The target is a bacterial HIT domain-containing protein.

Target sequence: MKDNNCIFCKIANGEIPSSTLYEDDDFRVILDISPASKGHALILPKEHYNNIGVVPNTLSCRIPELAAKIGIASQKALGASGYNILVNTGESAGQTVFHCHIHIIPRYDNEKGILTWSLSEKAKENLENTLNSMKEALVNE

Starting nanobody (VHH), numbered sequentially along the chain: QLQLVESGGGLVQAGGSMRLSCAASRNTGYFEMGWHRQAPGKQRELVAKIVFGLIEYADSVKGRFTISRDNTKNTVYLQMNSLKVEDTAVYYCAAYDFSKNREYWGQGTQVTVSS

Structure prediction before any mutation:
Amino acid sequence: MKDNNCIFCKIANGEIPSSTLYEDDDFRVILDISPASKGHALILPKEHYNNIGVVPNTLSCRIPELAAKIGIASQKALGASGYNILVNTGESAGQTVFHCHIHIIPRYDNEKGILTWSLSEKAKENLENTLNSMKEALVNE
Amino acid sequence: QLQLVESGGGLVQAGGSMRLSCAASRNTGYFEMGWHRQAPGKQRELVAKIVFGLIEYADSVKGRFTISRDNTKNTVYLQMNSLKVEDTAVYYCAAYDFSKNREYWGQGTQVTVSS
Repeated sequence: MKDNNCIFCKIANGEIPSSTLYEDDDFRVILDISPASKGHALILPKEHYNNIGVVPNTLSCRIPELAAKIGIASQKALGASGYNILVNTGESAGQTVFHCHIHIIPRYDNEKGILTWSLSEKAKENLENTLNSMKEALVNE
Repeated sequence: QLQLVESGGGLVQAGGSMRLSCAASRNTGYFEMGWHRQAPGKQRELVAKIVFGLIEYADSVKGRFTISRDNTKNTVYLQMNSLKVEDTAVYYCAAYDFSKNREYWGQGTQVTVSS
């Protein structure tokens, strides 16, 4: 399904011009115009899904292979030493456009890390309760 | 909440140039950003807009005005060349957030073109 008010729907379907790296019937891969690093790319499903959790398995299963191909291309063409594959889901995780999009962020030696986290001792408390709660949620799907 | 602050307006002679700036209080990289103007006694009209790879201009300013953006500074610019007296107006910066269906406006900056 397409959404006429969604900017990523318009970009994915070619209504708004983009720097397109790859396109097929289901996806468009573009360079981000607000990149975190040289070669920062986005995989956009052409159909509107708010986040990765609601993308059908027939499409979502293809995303990791495509993301790796783009990451490898950044290593070959731009000299990246690695890449991050990132999917932000929800505002608290940094999602600002509610059309599923997958970031491929090439990384270079001597860059500051942009995807690091601090350890949380608080999050470790009651680990077994956390485990059981999550296992229960997975069963009740 | 998004705040937009225009600057760069003032008095300029016909044939001259002026650059307006619109500073946003946060990242607007995926927003539609634009400039509108309102001359005395007239309705507000679109001057230029930029959304991702798409730039559009009003016919009356094509070839004279250029919209651009610097996402590292959260700023959108309007370069106005070959100014005419009829370009005299209050110029407003506008932003549209597609994710929230919300429109934001600056307070405006006066541009006066004298003969």

All structures and binding outcomes described here are computed predictions, not measurements.

The first variant makes the change Phe98→Arg in the binder's CDR3. The starting design cannot be placed reliably on the target, so the original phenylalanine has no assignable contacts. The variant is predicted to bind more weakly. Its placement is also uncertain, leaving no structural explanation for the cost of trading a ring for a positive charge.

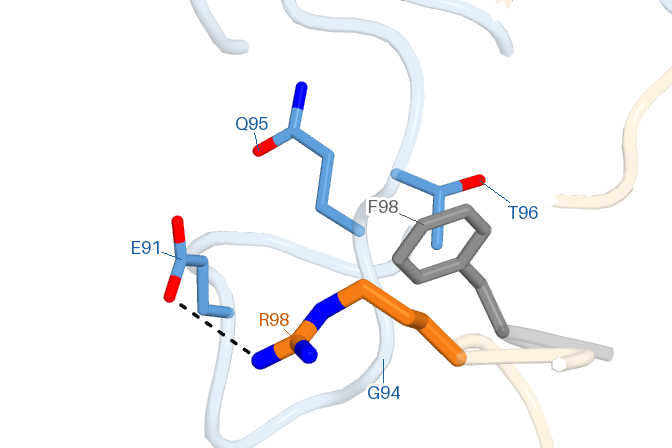
Binder Phe98→Arg near target Glu91, Gln95 and Thr96, with the old binder overlaid on the new pose, the old side chain gray, the new one orange and target residues blue. Only one of the repeated predictions is pictured each time, with dashes for its possible hydrogen bonds; some don't hold up in repeat predictions, and the text doesn't count them.

Phe52→Leu, in CDR2 of the starting design, replaces another ring whose partners are unknown. Predicted affinity decreases. Leucine keeps the position hydrophobic, but the model offers no dependable complex in which to compare the two side chains.

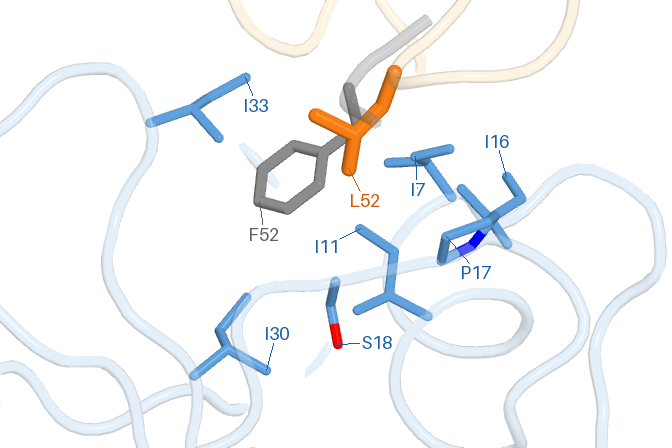
Binder Phe52→Leu with target Ile11, Ile16, Ile30 and Ile33.

Phe52→Ala cuts the same side chain back to a methyl group. This is a poorer predicted binder than the starting design, which remains the incumbent, the best design so far. The binding mode is still unresolved, so the loss cannot be traced to a contact.

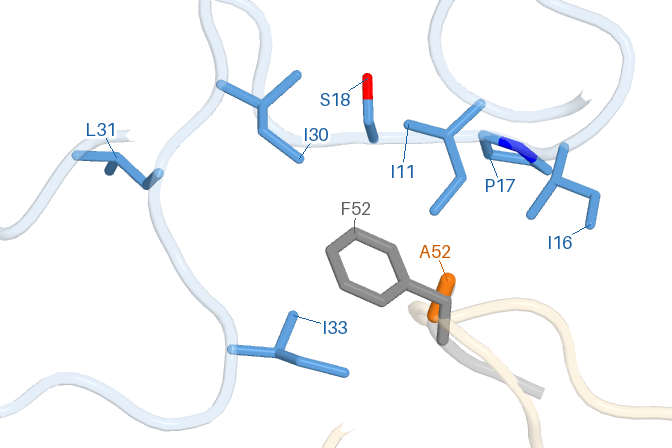
Binder Phe52→Ala with target Ile11, Ile16, Pro17 and Ile33.

Gly53→Leu adds a branched hydrophobic side chain in CDR2, where the glycine has no established contacts. The variant is predicted to bind far more tightly and becomes the incumbent. The nanobody now takes a defined position, with Leu53 against target Pro17, Ser18 and Ile33. Leucine probably covers nonpolar surface on these target loops that glycine cannot reach, and replacing a flexible glycine may also steady CDR2.

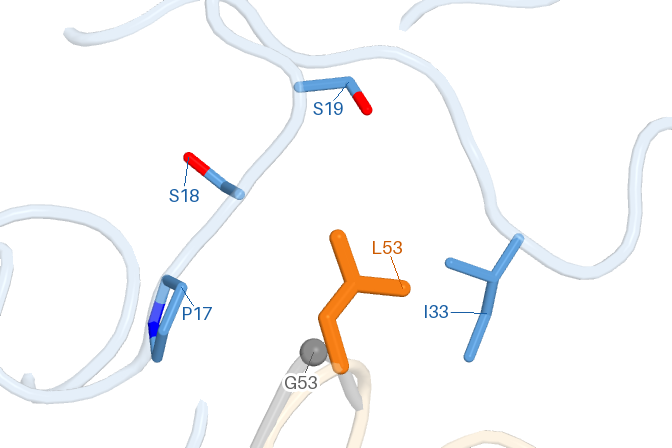
Binder Gly53→Leu with target Pro17, Ser18, Ser19 and Ile33.

With Leu53 in place, Phe52→Ala is tried again. In this incumbent, the ring lies among target Ile11, Ile16, Ser18, Ile30 and Ile33. Predicted affinity is essentially unchanged, and Phe52 is kept. Alanine only grazes target Ile11, Ile16, Pro17 and Ile33, and binder Leu53 loses Ile33. Meanwhile, binder Tyr30 leaves target Val97 to rest on Ile33 and hydrogen-bond to its backbone. That rearrangement may offset the missing ring, although the contacts do not show why the same change is costly in the starting design.

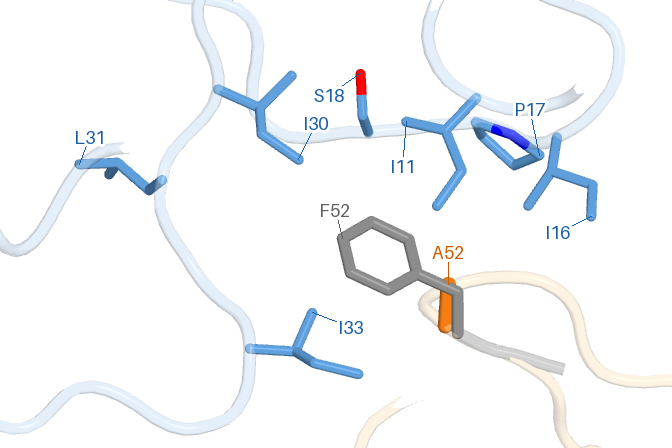
Phe52→Ala in the Leu53 binder, with target Ile11, Ile16, Pro17 and Ile33.

Lys100→Tyr replaces a CDR3 lysine that only brushes target Glu91. Predicted affinity increases, and Tyr100 joins Leu53 in the incumbent. The tyrosine hydrogen-bonds to Glu91 and packs against target Phe98. Its advantage is probably that it serves both neighbors, offering a hydroxyl to the acid and a broad ring to the aromatic residue.

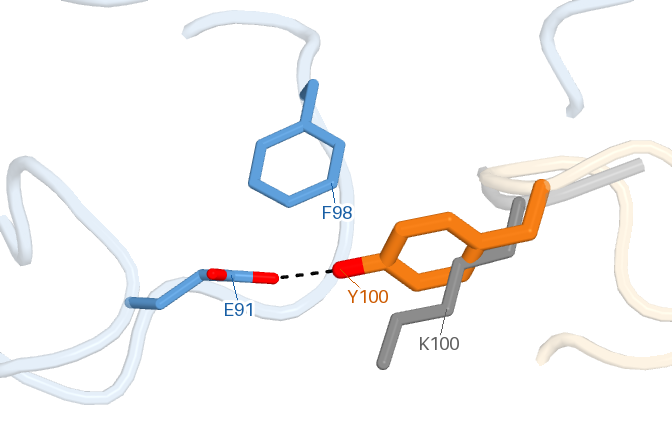
Binder Lys100→Tyr with target Glu91 and Phe98.

Phe98→Leu alters the binder's own Phe98, which rests against target Asn5 and Ile7. The result is a poorer predicted binder. Leucine retains Ile7 but not Asn5, and the hydrogen bond from binder Tyr96 to Asn5 also disappears. The smaller side chain appears unable to span the surface that the flat ring covers.

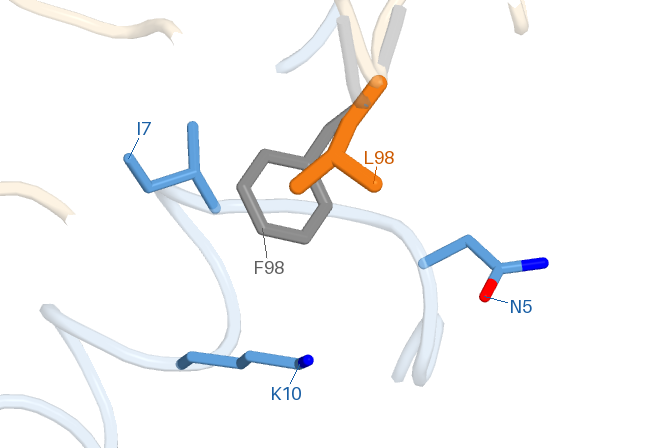
Binder Phe98→Leu with target Asn5, Ile7 and Lys10.

Ser99→Asp puts a negative charge at a CDR3 position where serine hydrogen-bonds to the backbone of target Thr96 and touches target Phe98. This variant is predicted to bind more weakly. Aspartate lies against target Val97 and Phe98 and bonds to the backbone of Phe98 instead of Thr96. One possible reason for the loss is that its short side chain holds the charge close to the interface, where shedding water is costly.

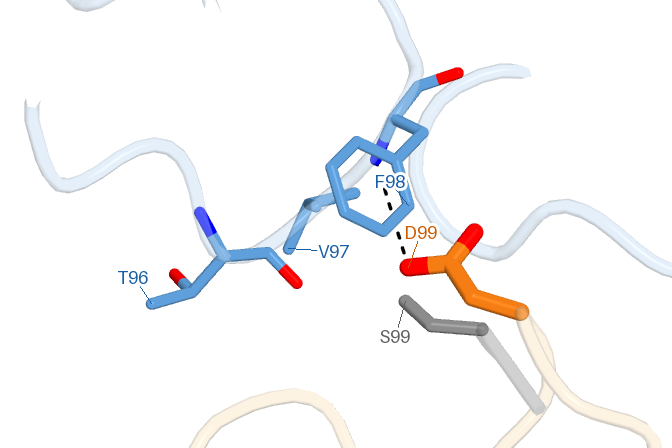
Binder Ser99→Asp with target Thr96, Val97 and Phe98.

Gly29→Ala adds a methyl group in CDR1, where glycine makes only glancing contact with target Ile33. The variant is a better predicted binder, so the incumbent now carries Ala29, Leu53 and Tyr100. Alanine settles against Ile33, while binder framework residue Asn71 loses a hydrogen bond to target Ser34. The added nonpolar contact, perhaps helped by a stiffer loop, seems to outweigh that loss.

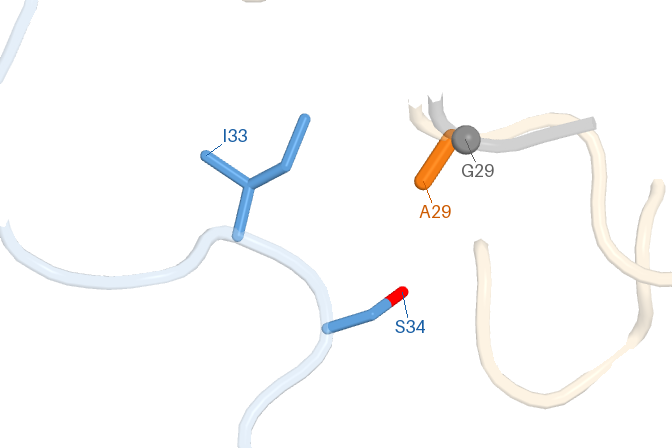
Binder Gly29→Ala with target Ile33 and Ser34.

Leu53→Phe enlarges the CDR2 side chain that covers target Pro17, Ser18 and Ile33. Predicted affinity decreases, and leucine stays. Phenylalanine touches the same residues, but binder Tyr30 gives up target Val97, packs against Ile11 and Asp32, and bonds to the Ile33 backbone. The contacts alone do not explain the loss; the rigid ring may simply fit this surface less well than a branched chain.

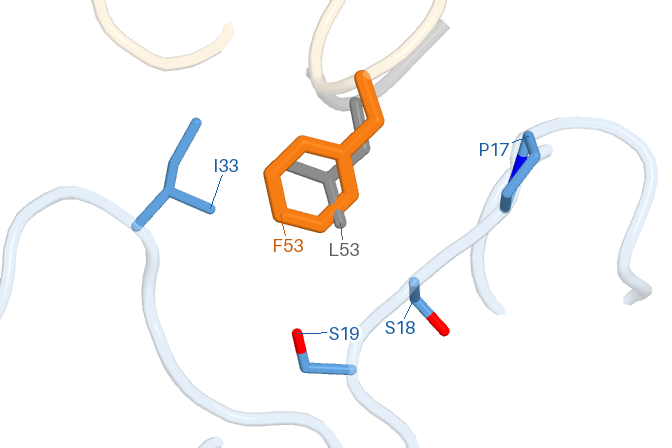
Binder Leu53→Phe with target Pro17, Ser18, Ser19 and Ile33.

Tyr100→Arg substitutes a positive charge for the tyrosine that bonds to target Glu91 and leans on target Phe98. The arginine variant is predicted to bind more weakly. It forms a salt bridge with Glu91 but no longer packs against Phe98. Since lysine also ranks below tyrosine here, the ring's contact is probably worth more than pairing charges with the glutamate.

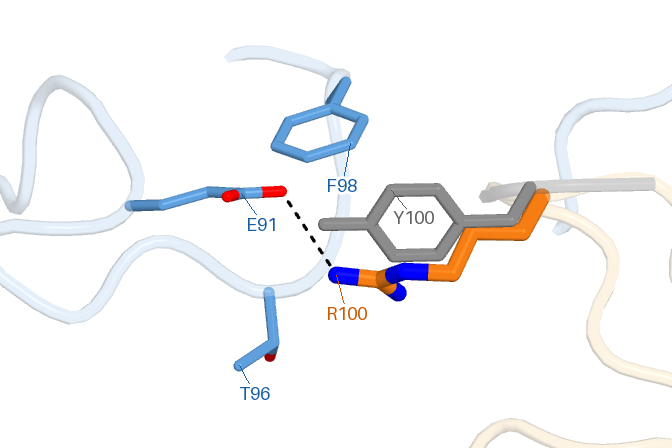
Binder Tyr100→Arg with target Glu91, Thr96 and Phe98.

Tyr96→Ser keeps a hydroxyl but removes the ring of a CDR3 residue that hydrogen-bonds to target Asn5. This gives a poorer predicted binder. Serine makes no lasting contact with the target, presumably because it is too short. Either the lost bond or the lost bulk could be responsible.

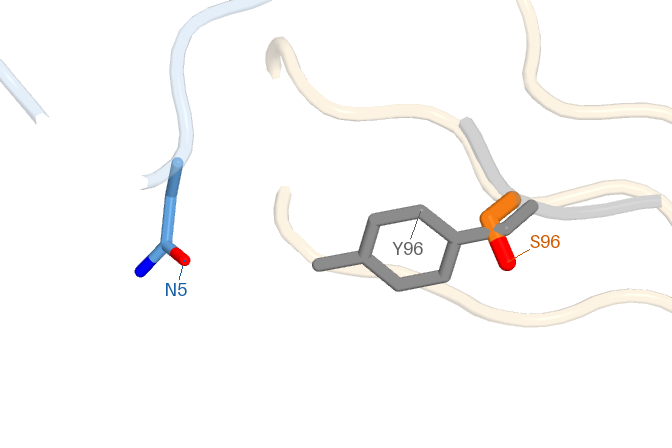
Binder Tyr96→Ser with target Asn5.

Tyr96→Phe does the reverse, keeping the ring and removing the hydroxyl from the partner of target Asn5. Predicted affinity stays about level, and the incumbent retains tyrosine. Like serine, phenylalanine has no persistent target contact, so the hydrogen bond appears dispensable. The comparison suggests that the ring is what matters, possibly because it supports the shape of CDR3.

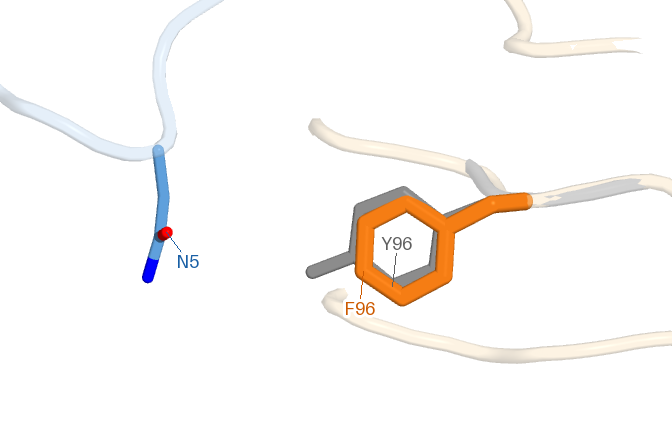
Binder Tyr96→Phe with target Asn5.

Tyr30→Gly removes a CDR1 side chain that nestles against target Ile7, Phe8 and Val97 and hydrogen-bonds to Asp32. Predicted affinity decreases sharply. The nanobody can no longer be placed with confidence, which suggests that Tyr30 anchors the interface. Glycine supplies neither its nonpolar surface nor its hydroxyl, and may loosen the loop as well.

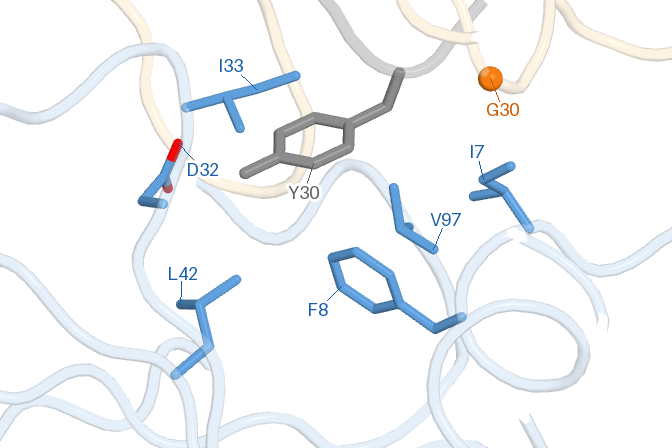
Binder Tyr30→Gly with target Ile7, Phe8, Asp32 and Val97.

Phe98→Leu returns, now in the incumbent containing Ala29, where the binder's ring still meets target Asn5 and Ile7. The variant is predicted to bind far more weakly. Leucine again keeps only Ile7, and binder Tyr96 loses its bond to Asn5. New packing of binder Tyr30 on target Asp32 and binder Tyr100 on target Glu91 does not make up the difference. Because the Tyr96 bond seems dispensable, the missing ring is the likelier cause, though the contacts do not explain why the penalty is larger this time.

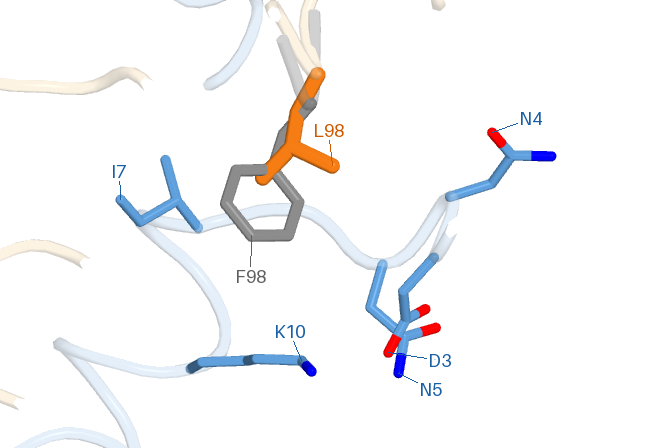
Phe98→Leu in the Ala29 binder, with target Asn4, Asn5, Ile7 and Lys10.

Tyr30→Arg places a long, positive side chain where tyrosine bonds to target Asp32 and contacts Ile7, Phe8 and Val97. It yields a poorer predicted binder than the incumbent. Arginine forms a salt bridge with Asp32 and keeps Phe8 and Val97, but loses Ile7. It seems to do part of tyrosine's job, consistent with a smaller penalty than glycine's, while its charge probably suits the largely nonpolar surroundings less well.

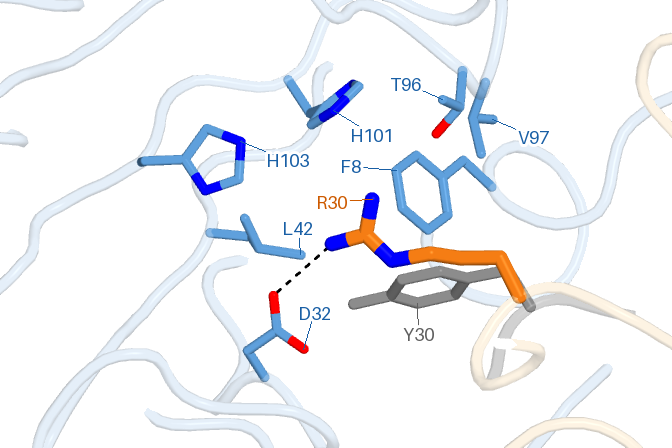
Binder Tyr30→Arg with target Phe8, Asp32 and Val97.

Ser99→Glu introduces a longer acid in place of the serine that bonds to the target's Thr96 backbone and touches its Phe98. The variant is predicted to bind about as tightly as the incumbent, which keeps serine. Like aspartate, glutamate contacts target Val97 and Phe98 and bonds to the latter's backbone. Elsewhere, hydrogen bonds form from binder Asn71 to target Ser34 and from the binder's Phe98 backbone to target Asn5, while binder Tyr30 loses target Ile7 and binder Tyr100 loses target Phe98. These shifts may cancel out, and the extra length may let glutamate position its charge more comfortably than aspartate.

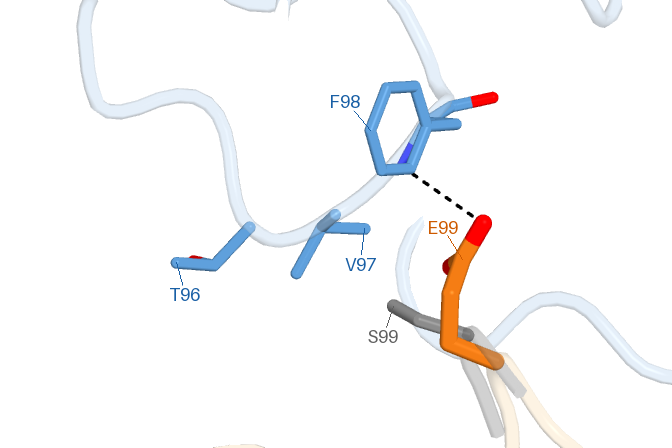
Binder Ser99→Glu with target Thr96, Val97 and Phe98.

The best design overall is Gly29→Ala/Gly53→Leu/Lys100→Tyr. It is predicted to bind far more tightly than the starting nanobody, and its interface is modelled with moderate confidence.

Final sequence: QLQLVESGGGLVQAGGSMRLSCAASRNTAYFEMGWHRQAPGKQRELVAKIVFLLIEYADSVKGRFTISRDNTKNTVYLQMNSLKVEDTAVYYCAAYDFSYNREYWGQGTQVTVSS

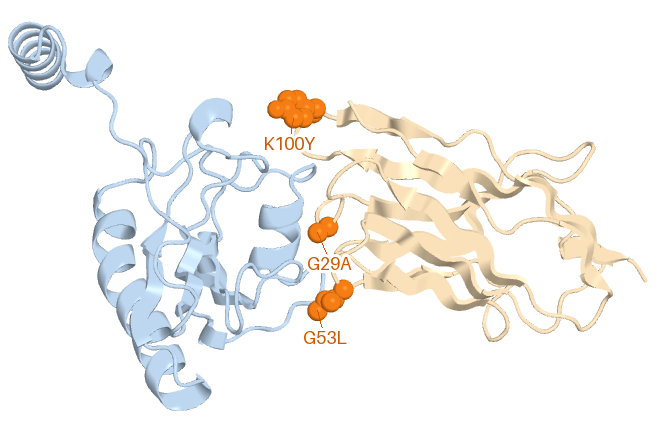
The whole final complex, with the target pale blue, the binder pale orange and the side chains that differ from the start as orange spheres.

Against this target, the predictions favor a binder that covers nonpolar surface with well-fitted side chains and meets the nearby acids with tyrosines. In CDR1, they favor Tyr30, which combines packing on target Ile7, Phe8 and Val97 with a hydrogen bond to Asp32, and alanine over glycine at position 29, next to target Ile33. In CDR2, position 53 does best with leucine against target Pro17, Ser18 and Ile33. Binder Phe52 occupies an isoleucine-rich patch, yet alanine is tolerated there once Leu53 is present, so extensive contact need not make a residue essential.

In CDR3, the predictions favor rings: phenylalanine at 98 against target Asn5 and Ile7, tyrosine at 100 against target Glu91 and Phe98, and either tyrosine or phenylalanine at 96. Binder position 99 accepts serine or glutamate, but fares worse with aspartate.

The choices most costly to predicted affinity are glycine at binder position 30 or 53 and leucine at 98. Phenylalanine at 53, serine at 96 and arginine at 98 are also best avoided. So is arginine at 30 or 100, where a modelled salt bridge to target Asp32 or Glu91 does not make up for the tyrosine it replaces.